Binding the global nitrogen transcriptional regulator of Rhodomelaceae

A tyrosine on a strand of alternating aromatic and other side chains is the landmark of this site on the global nitrogen transcriptional regulator from Rhodomelaceae. A 71-residue minibinder meets it and the surrounding surface with a long loop, a short strand and three helices.

Target sequence: MKWINFLIGQNIPYYIYKLHKEDTIIVNYYVSQINKIILIIDGSIYCVKVFPNKELLPIALLKKNNLFRIEQSKTKQQFYYQLKALKKTYIITFNLNDIYKKTSNSFLIDILYSYDDTLKQYEIMNEIMSQKYIKNRIFQIILLLCLQFGKVNQNKIYLTFKISYRELAILSGTNKTTVSRILKKMNRDKLIEYYKKNKIYICNIFKITLKNY

Starting binder: SELMVFNKNGKPRKSLAISAEIEKKLSKEEIDKLVDLFDKMEDNDDDEELQDELDKLLDEIEADFYIEEED

Structure prediction before any mutation:
Amino acid sequence: MKWINFLIGQNIPYYIYKLHKEDTIIVNYYVSQINKIILIIDGSIYCVKVFPNKELLPIALLKKNNLFRIEQSKTKQQFYYQLKALKKTYIITFNLNDIYKKTSNSFLIDILYSYDDTLKQYEIMNEIMSQKYIKNRIFQIILLLCLQFGKVNQNKIYLTFKISYRELAILSGTNKTTVSRILKKMNRDKLIEYYKKNKIYICNIFKITLKNY
Amino acid sequence: SELMVFNKNGKPRKSLAISAEIEKKLSKEEIDKLVDLFDKMEDNDDDEELQDELDKLLDEIEADFYIEEED
């Protein structure tokens, strides 16, 4: 979908942002923000709920053509959302209300497809976070990152960007010490390798089984 | 209205937010280039050359916009 070309051609107000790695969007609910769509053109953002006790719940790892909609809360919420850039990310924003007034069905259908793709990312995260054992959650997060953003080289999948222990801890619902211990074990077991500039490889994708991790 | 963006240190980030208002100040060539780069970026995942070209264009736009606003 040619997102920005449509927005310009239909004279729809929009914003373009470049997010650096680790940039954070704190979602607020001012009237001007309600029904704002944040659409990912390239890169990745992970979405977390932040609770009053400062606990974080990862709810989605979002990628190209996924979106986040700032919705009006029907009740007072006990949490807020943060969107964190996992890597350099380009987004566009526009208000869904400005789209409803247009007659173009094709753009609305593309938004619907974006919602559907985004829902799949929420389902994947929910499945990962439902795993009983922390080691399985960590491994499945690494696998997800490699499948969505990895490059193949000689039967290995590797990430082209750094993932910190803190980021893995947030995404898997644990702490940095546990991540470090489990990554070290995975490395000894030859499931992953750390190479140049903290890149992660899955050593042999045909030997991987989710039952073991 | 603009998003609340913070860097890794918790400081507000002055990220360029190109809007319809800034678009009206851009030349047709700049708009066409911007659209072309984003269209290509939608078709190509994590293309460093496209990212570098887009970053250069955004930096040029930001520089022109700052000069106009401060004078």
């Amino acid at each position: 979908m040619k997102w920005i070309n449509f927005l310009i051609g239909q004279n729809i107000p929009y914003y373009i942002y470049k997010l650096h790695k680790e940039d954070t969007i704190i979602v607020n609910y001012y009237v001007s923000q309600i029904n704002k769509i944040i659409l990912i053109i390239d890169g990745s953002i992970y979405c977390v709920k932040v609770f009053p006790n400062k606990e974080l719940l990862p709810i989605a790892l979002l990628k190209k053509n996924n979106l986040f909609r700032i919705e009006q809360s029907k009740t007072k919420q006990q949490f807020y959302y943060q969107l964190k850039a996992l890597k350099k990310t380009y987004i566009i924003t526009f208000n869904l209300n400005d789209i409803y007034k247009k007659t173009s069905n094709s753009f609305l259908i593309d938004i619907l497809y974006s919602y559907d793709d985004t829902l799949k990312q929420y389902e994947i995260m929910n499945e990962i976070m439902s795993q009983k054992y922390i080691k399985n959650r960590i491994f499945q997060i690494i696998l997800l990152l490699c499948l969505q953003f990895g490059k193949v080289n000689q039967n290995k999948i590797y990430l082209t960007f750094k993932i910190s222990y803190r980021e893995l801890a947030i995404l898997s619902g644990t702490n940095k010490t546990t991540v470090s211990r489990i990554l070290k074990k995975m490395n000894r077991d030859k499931l992953i390798e750390y190479y140049k500039k903290n890149k992660i490889y899955i050593c042999n994708i045909f030997k991987i089984t989710l039952k073991n991790y | 209205s603009e998003l609340m963006v913070f860097n890794k240190n918790g400081k507000p980030r002055k990220s360029l937010a190109i809007s319809a208002e800034i678009e009206k100040k851009l030349s047709k060539e700049e708009i066409d280039k911007l659209v072309d780069l984003f269209d290509k970026m939608e078709d190509n995942d994590d293309d460093e050359e496209l990212q570098d070209e887009l970053d250069k264009l955004l930096d040029e736009i930001e520089a022109d916009f700052y000069i106009e606003e401060e004078d």

That tyrosine is target Y17. Every structure and outcome here is computed, with each verdict resting on a predicted interface rather than an experiment. Edits are always in the binder, and each mutant is compared with the reference, the best design so far, which at first is the starting binder.

1. L3->I/F38->S. In the binder's loop, L3 lies against target Y17, I25, I38 and T93, while F38 in helix 2 covers target I4, I16 and I41. Computed binding goes down. Isoleucine keeps only target Y17 and I25, and serine only target I4. Both hydrophobic patches are probably underfilled, though their shares of the loss cannot be separated.

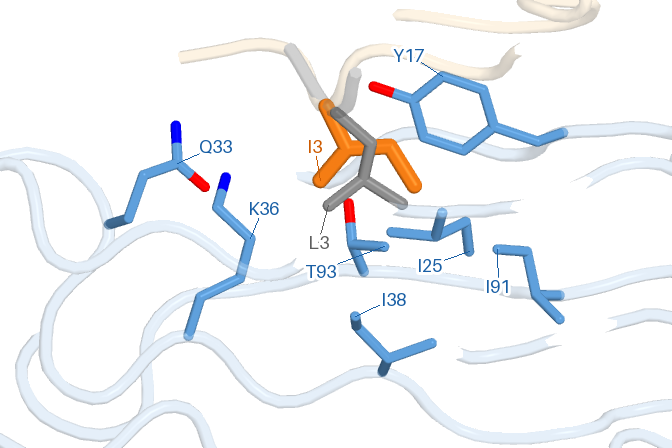
L3->I beside target Y17, I25, I38 and T93, with the old side chain gray, the new one orange and the target blue. These views use one predicted model apiece and draw its polar contacts as dashes; the description keeps to bonds found in a majority of the models.

2. E2->Y/S19->K. Loop residue E2 and strand residue S19 both touch target Y15, and E2 has a backbone hydrogen bond to target Q33. Predicted affinity is much lower. The new residues keep these contacts, which leaves the drop largely unexplained, although binder I18 and E23 lose their packing against target I16 and I8, respectively.

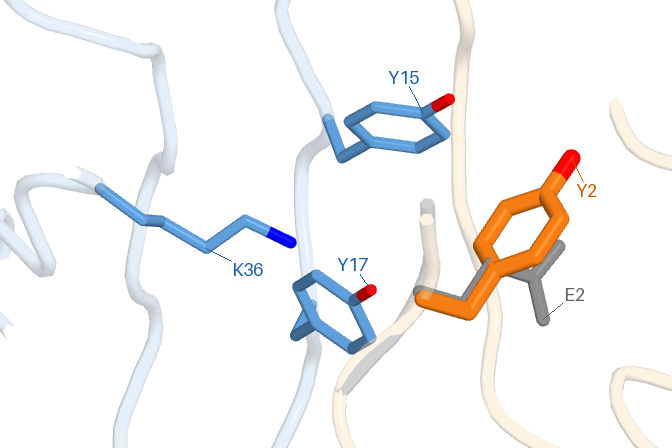
E2->Y with target Y15, Y17 and K36.

3. M41->L/E62->M. M41 in helix 2 rests on target I41, D42 and Y90, whereas E62 in helix 3 has no lasting partner. Computed binding goes up, and this mutant becomes the reference. Leucine gives up target I41, M62 stays free, and binder D39 gains a hydrogen bond to target N5. Helix 2 may sit more favorably, but neither edit can be credited alone.

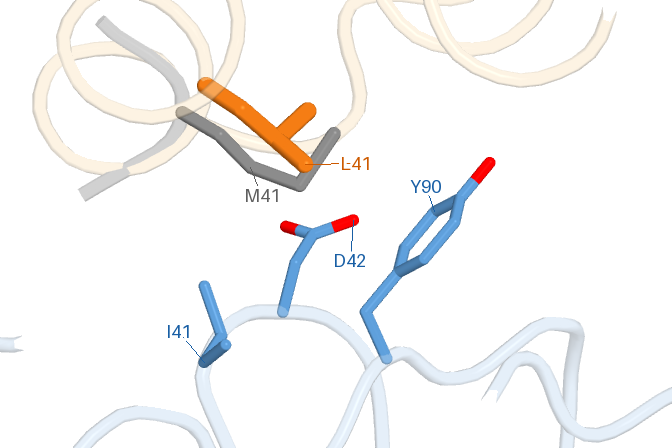
M41->L with target I41, D42 and Y90.

4. M4->P/I18->Q. Loop residue M4 only grazes target T24 to I26, while strand residue I18 holds target I16 by both backbone and side chain. Computed binding goes down sharply. Proline gains a backbone hydrogen bond with target I26, but glutamine leaves target I16 for Y15. Broken strand pairing is the likely cost.

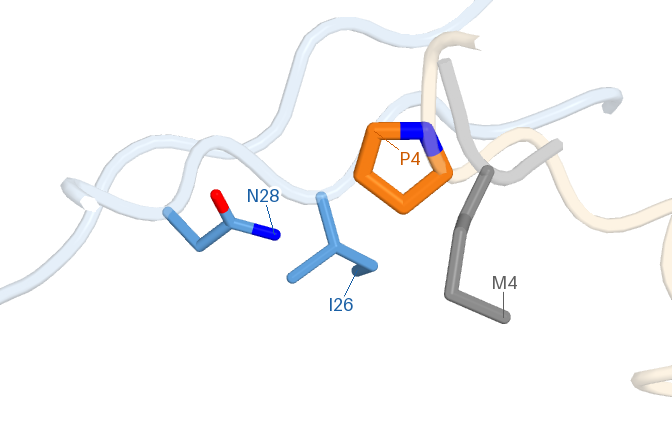
M4->P near target I26 and N28.

5. S15->Y/D45->R. Both sit in loops, S15 pairing with the backbone of target K18 and D45 forming a salt bridge with target K64. The mutant's predicted affinity is lower. The new tyrosine merely brushes target Y17, and arginine turns to target F149 and the adjoining backbone. These contacts apparently fail to replace the lost polar links.

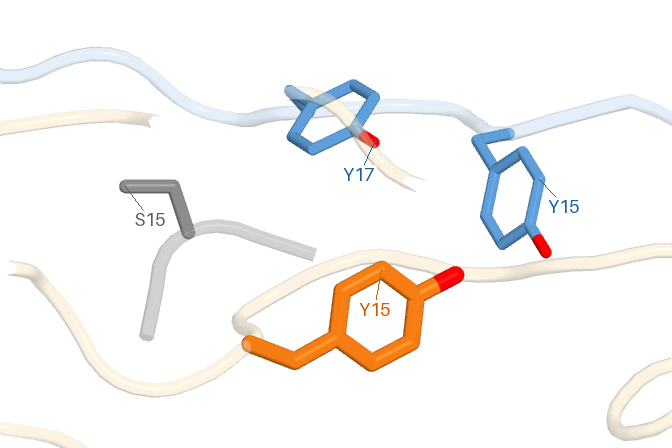
S15->Y near target Y15 and Y17, with the old binder laid onto the new pose.

6. S15->A/I18->M. Binder S15 and I18 make backbone hydrogen bonds with target K18 and I16, respectively. Predicted affinity is higher, and both edits join the reference. Both bonds survive, alanine adds contact with target Y17, and methionine still leans on target I16. Binder R13 also gains a bond to the backbone of target K18. Nonpolar side chains that preserve the pairing seem to suit this stretch.

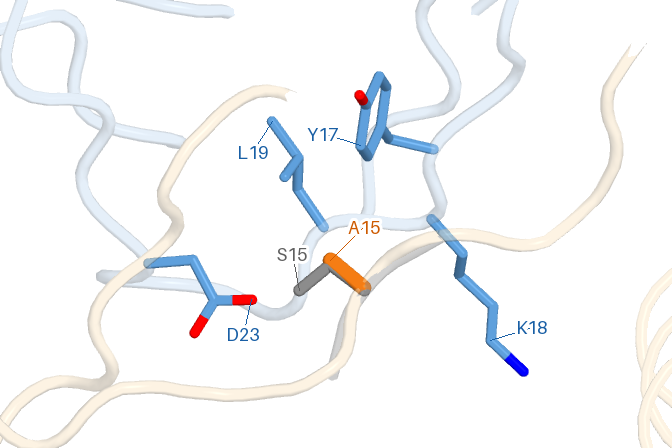
S15->A with target Y17, K18, L19 and D23.

7. F38->M/D39->N. In helix 2, F38 covers target I4, I16 and I41, while D39 touches target K2 and hydrogen-bonds to target N5. Computed binding goes up, so this becomes the reference. Methionine keeps the ring's partners and adds target I92, and asparagine retains the aspartate's contacts. A flexible chain may fit among the isoleucines better than a rigid ring, though either edit could contribute.

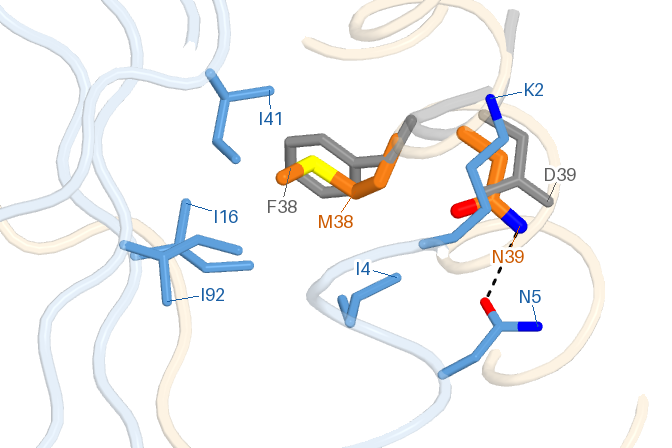
F38->M/D39->N among target K2, I4, N5, I16, I41 and I92.

8. S1->D/F6->V. In the loop, S1 hydrogen-bonds to target K36, and F6 pairs with the backbone of target T24 while resting on target I26. Predicted affinity is about the same, and the reference stands. Aspartate bonds to target S32, Q33 and K36, and valine keeps both of the phenylalanine's contacts, suggesting that the ring is dispensable.

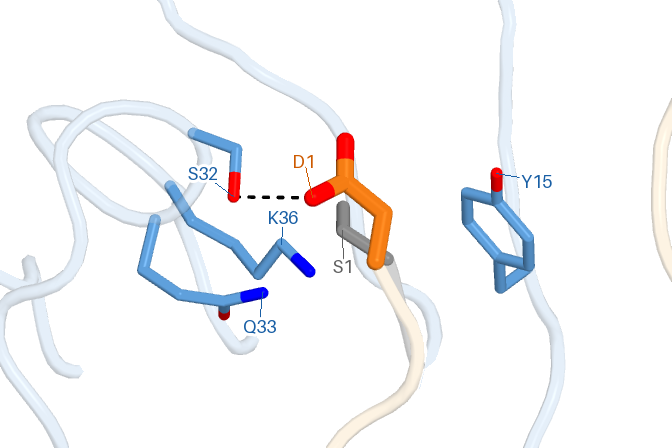
S1->D with target Y15, S32, Q33 and K36.

9. E23->I/D59->A. E23 in helix 1 touches target I8 and Y14, hydrogen-bonding to the latter, and D59 in helix 3 forms a salt bridge with target K18. Computed binding hardly changes, and neither edit is kept. Isoleucine retains only packing against target Y14, and alanine has no steady partner. Neither lost polar contact appears essential.

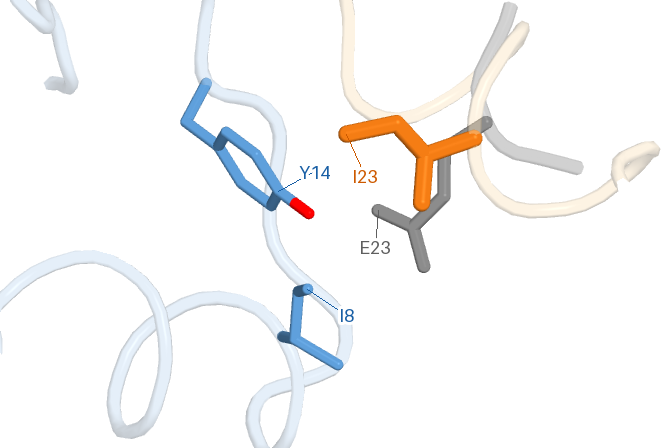
E23->I beside target I8 and Y14.

10. E23->F/E42->L. Binder E23 lies against target I8 and Y14, and E42 in helix 2 has a backbone hydrogen bond to target K64. Predicted affinity is far lower. Phenylalanine keeps the packing without the hydrogen bond, and leucine trades target K64 for W3, I4, I41 and N65. Binder A20 and L41 lose target P13 and Y90, respectively, so the new hydrophobic groups may displace the helices.

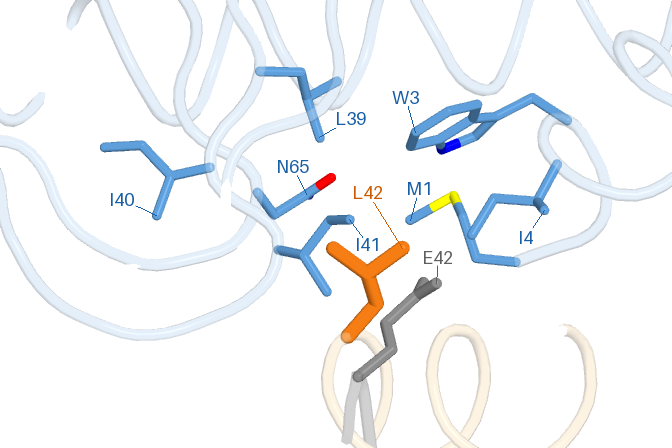
E42->L among target W3, I4, I41 and N65.

11. E23->Y/D55->Q. Binder E23 contacts target I8 and Y14, while D55 in helix 3 forms salt bridges with target K18 and K88 and a hydrogen bond with target Y90. Computed binding goes down steeply. Tyrosine keeps only target I8. Glutamine still touches target K88 and Y90 but cannot form salt bridges. Removing the charge between the lysines probably hurts, as may the ring at position 23.

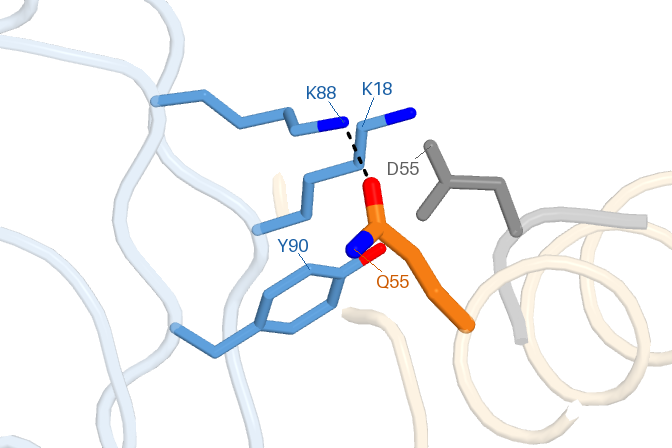
D55->Q with target K18, K88 and Y90.

12. F6->Y/D46->S. Binder F6 holds target T24 and I26, and loop residue D46 forms a salt bridge with target K87 close to the like-charged target D42. Predicted affinity is essentially unchanged, so the reference stays. Tyrosine keeps the old contacts, and serine hydrogen-bonds to target K87. Losing an attraction and a repulsion together may balance out.

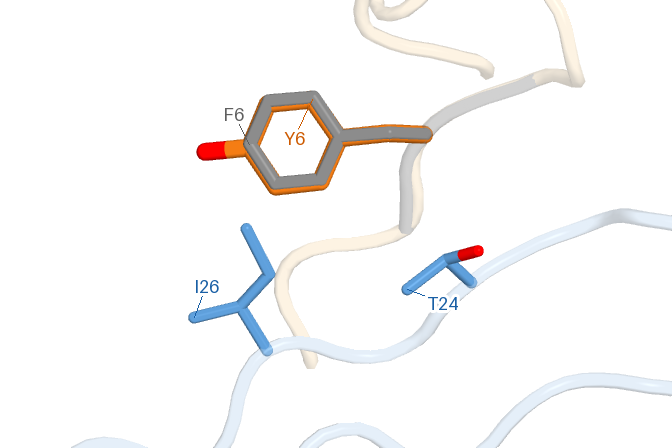
F6->Y beside target T24 and I26.

13. L3->W/D46->F. Binder L3 nestles among target Y17, I25, I38 and T93, and binder D46 pairs with target K87. Computed binding goes down. Tryptophan adds target V27, K36 and I70, while phenylalanine lies against target K87 with no salt bridge. Binder D45 also loses its bridge to target K64. Crowding at position 3 or the lost charge pairs could outweigh the extra packing.

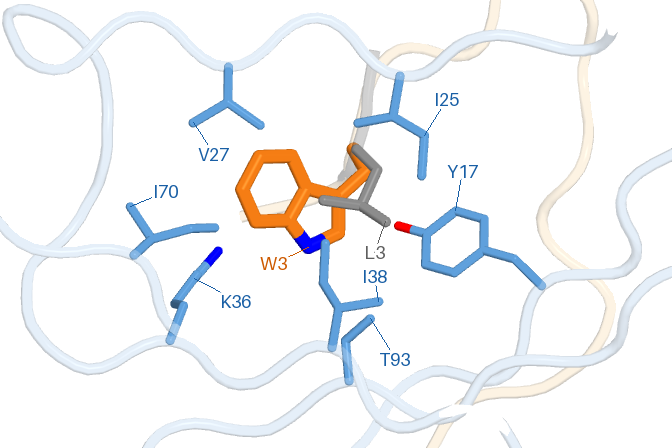
L3->W among target Y17, I25, V27, I38, I70 and T93.

14. E2->D/L41->I. Binder E2 now only skims target Y17, Q33 and K36, and binder L41 rests on target D42 and Y90. Computed binding stays about level, and the reference is retained. Aspartate remains peripheral, and isoleucine loses target Y90, which gains a hydrogen bond from binder Q51. Such conservative swaps seem tolerated here.

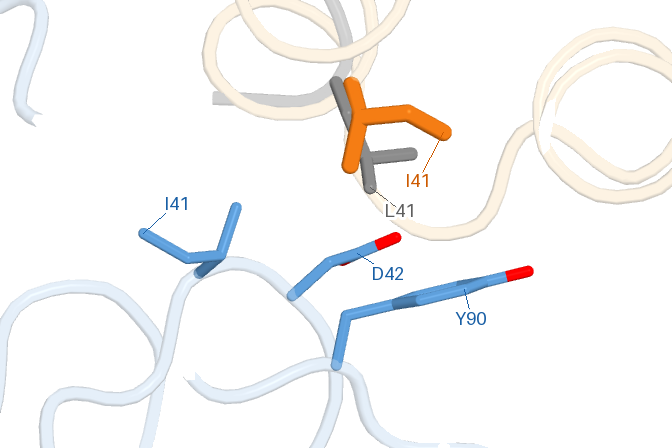
L41->I with target I41, D42 and Y90.

15. D43->T/D55->E. D43 in helix 2 forms a salt bridge with target K2, and binder D55 links target K18, K88 and Y90. The result is a much lower predicted affinity. Threonine has no steady partner, and glutamate keeps only target K88. Side-chain length therefore seems to matter at position 55 as well as charge, although the lost bridge to target K2 may share the blame.

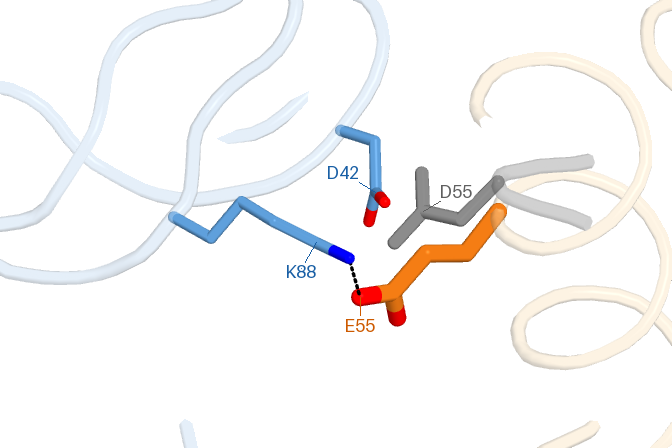
D55->E near target D42 and K88, with the old binder laid onto the new pose.

16. A20->V/L58->Q. A20 in helix 1 sits against target P13 and Y14, pairing with the latter's backbone, and L58 in helix 3 touches target K18. Computed binding goes down by a wide margin. No reliable bound arrangement emerges, so new contacts cannot be read. Valine may be too bulky for this close approach, or glutamine may unsettle helix 3.

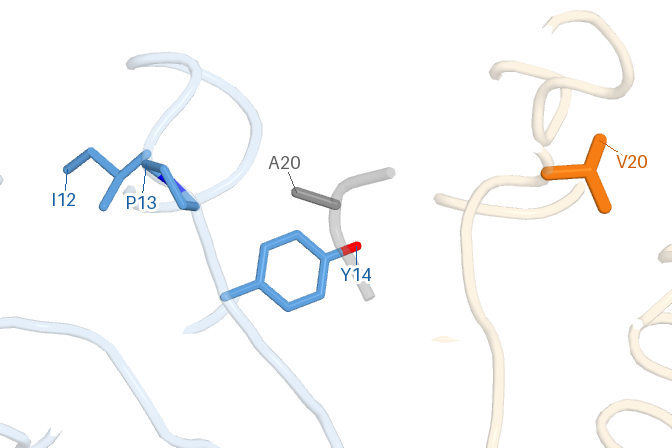
A20->V near target I12, P13 and Y14, with the mutant laid onto the earlier design's pose.

17. A15->P/L58->W. Both old residues meet target K18, A15 through its backbone and L58 through packing. Predicted affinity is lower. Proline lies against target Y15 and Y17, and tryptophan spreads over target I16, Y17, K18 and Y90, but the backbone bond is gone. Proline has no amide hydrogen to donate, a plausible cause given that tyrosine here also loses this bond.

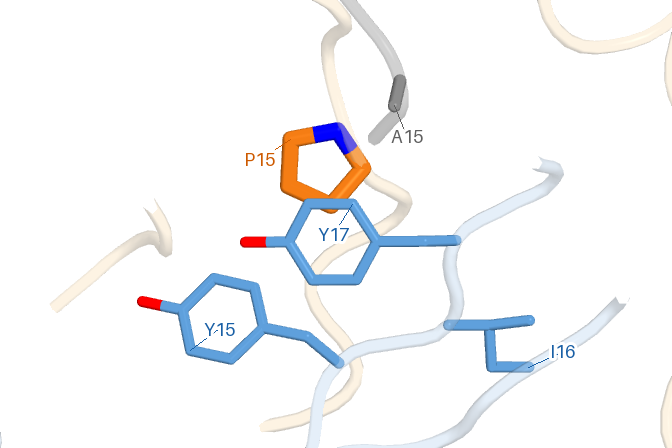
A15->P near target Y15, I16 and Y17, with the old binder laid onto the new pose.

The best design is mutant 7, which carries S15->A/I18->M/F38->M/D39->N/M41->L/E62->M. Its predicted affinity is far higher than the starting binder's, and its interface is modelled with confidence.

Final binder: SELMVFNKNGKPRKALAMSAEIEKKLSKEEIDKLVDLMNKLEDNDDDEELQDELDKLLDEIMADFYIEEED

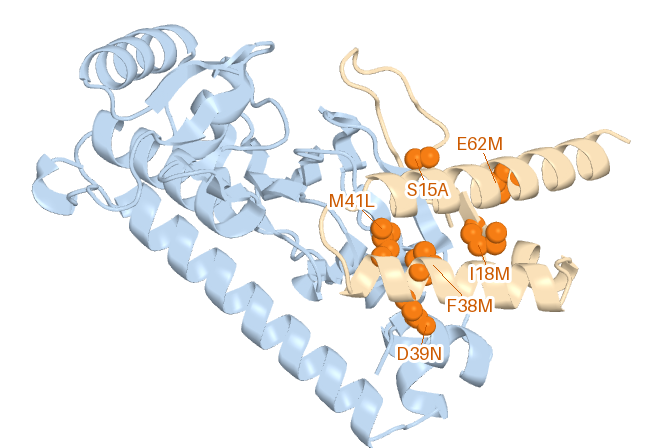
The final complex, with the target pale blue, the binder pale orange and side chains that differ from the start as orange spheres.

Because the edits come in pairs, preferences at single positions remain inferences. The predictions favor a binder that pairs its backbone with target Y14, I16 and K18, using alanine at binder positions 15 and 20 and a nonpolar chain at 18. They favor leucine at 3 against target Y17, I25 and I38, methionine at 38 among the target's isoleucines, and leucine or isoleucine at 41. At binder position 55 they favor aspartate, which reaches target K18, K88 and Y90 together.

Binder positions 1, 6 and 59 appear more forgiving. The predictions argue against disrupting the backbone pairing, putting a small polar residue at 38, neutralizing or lengthening the acid at 55, and placing aromatic rings at 23. Large side chains at 3 or 58 touch more of the target, yet the mutants carrying them have lower predicted affinity.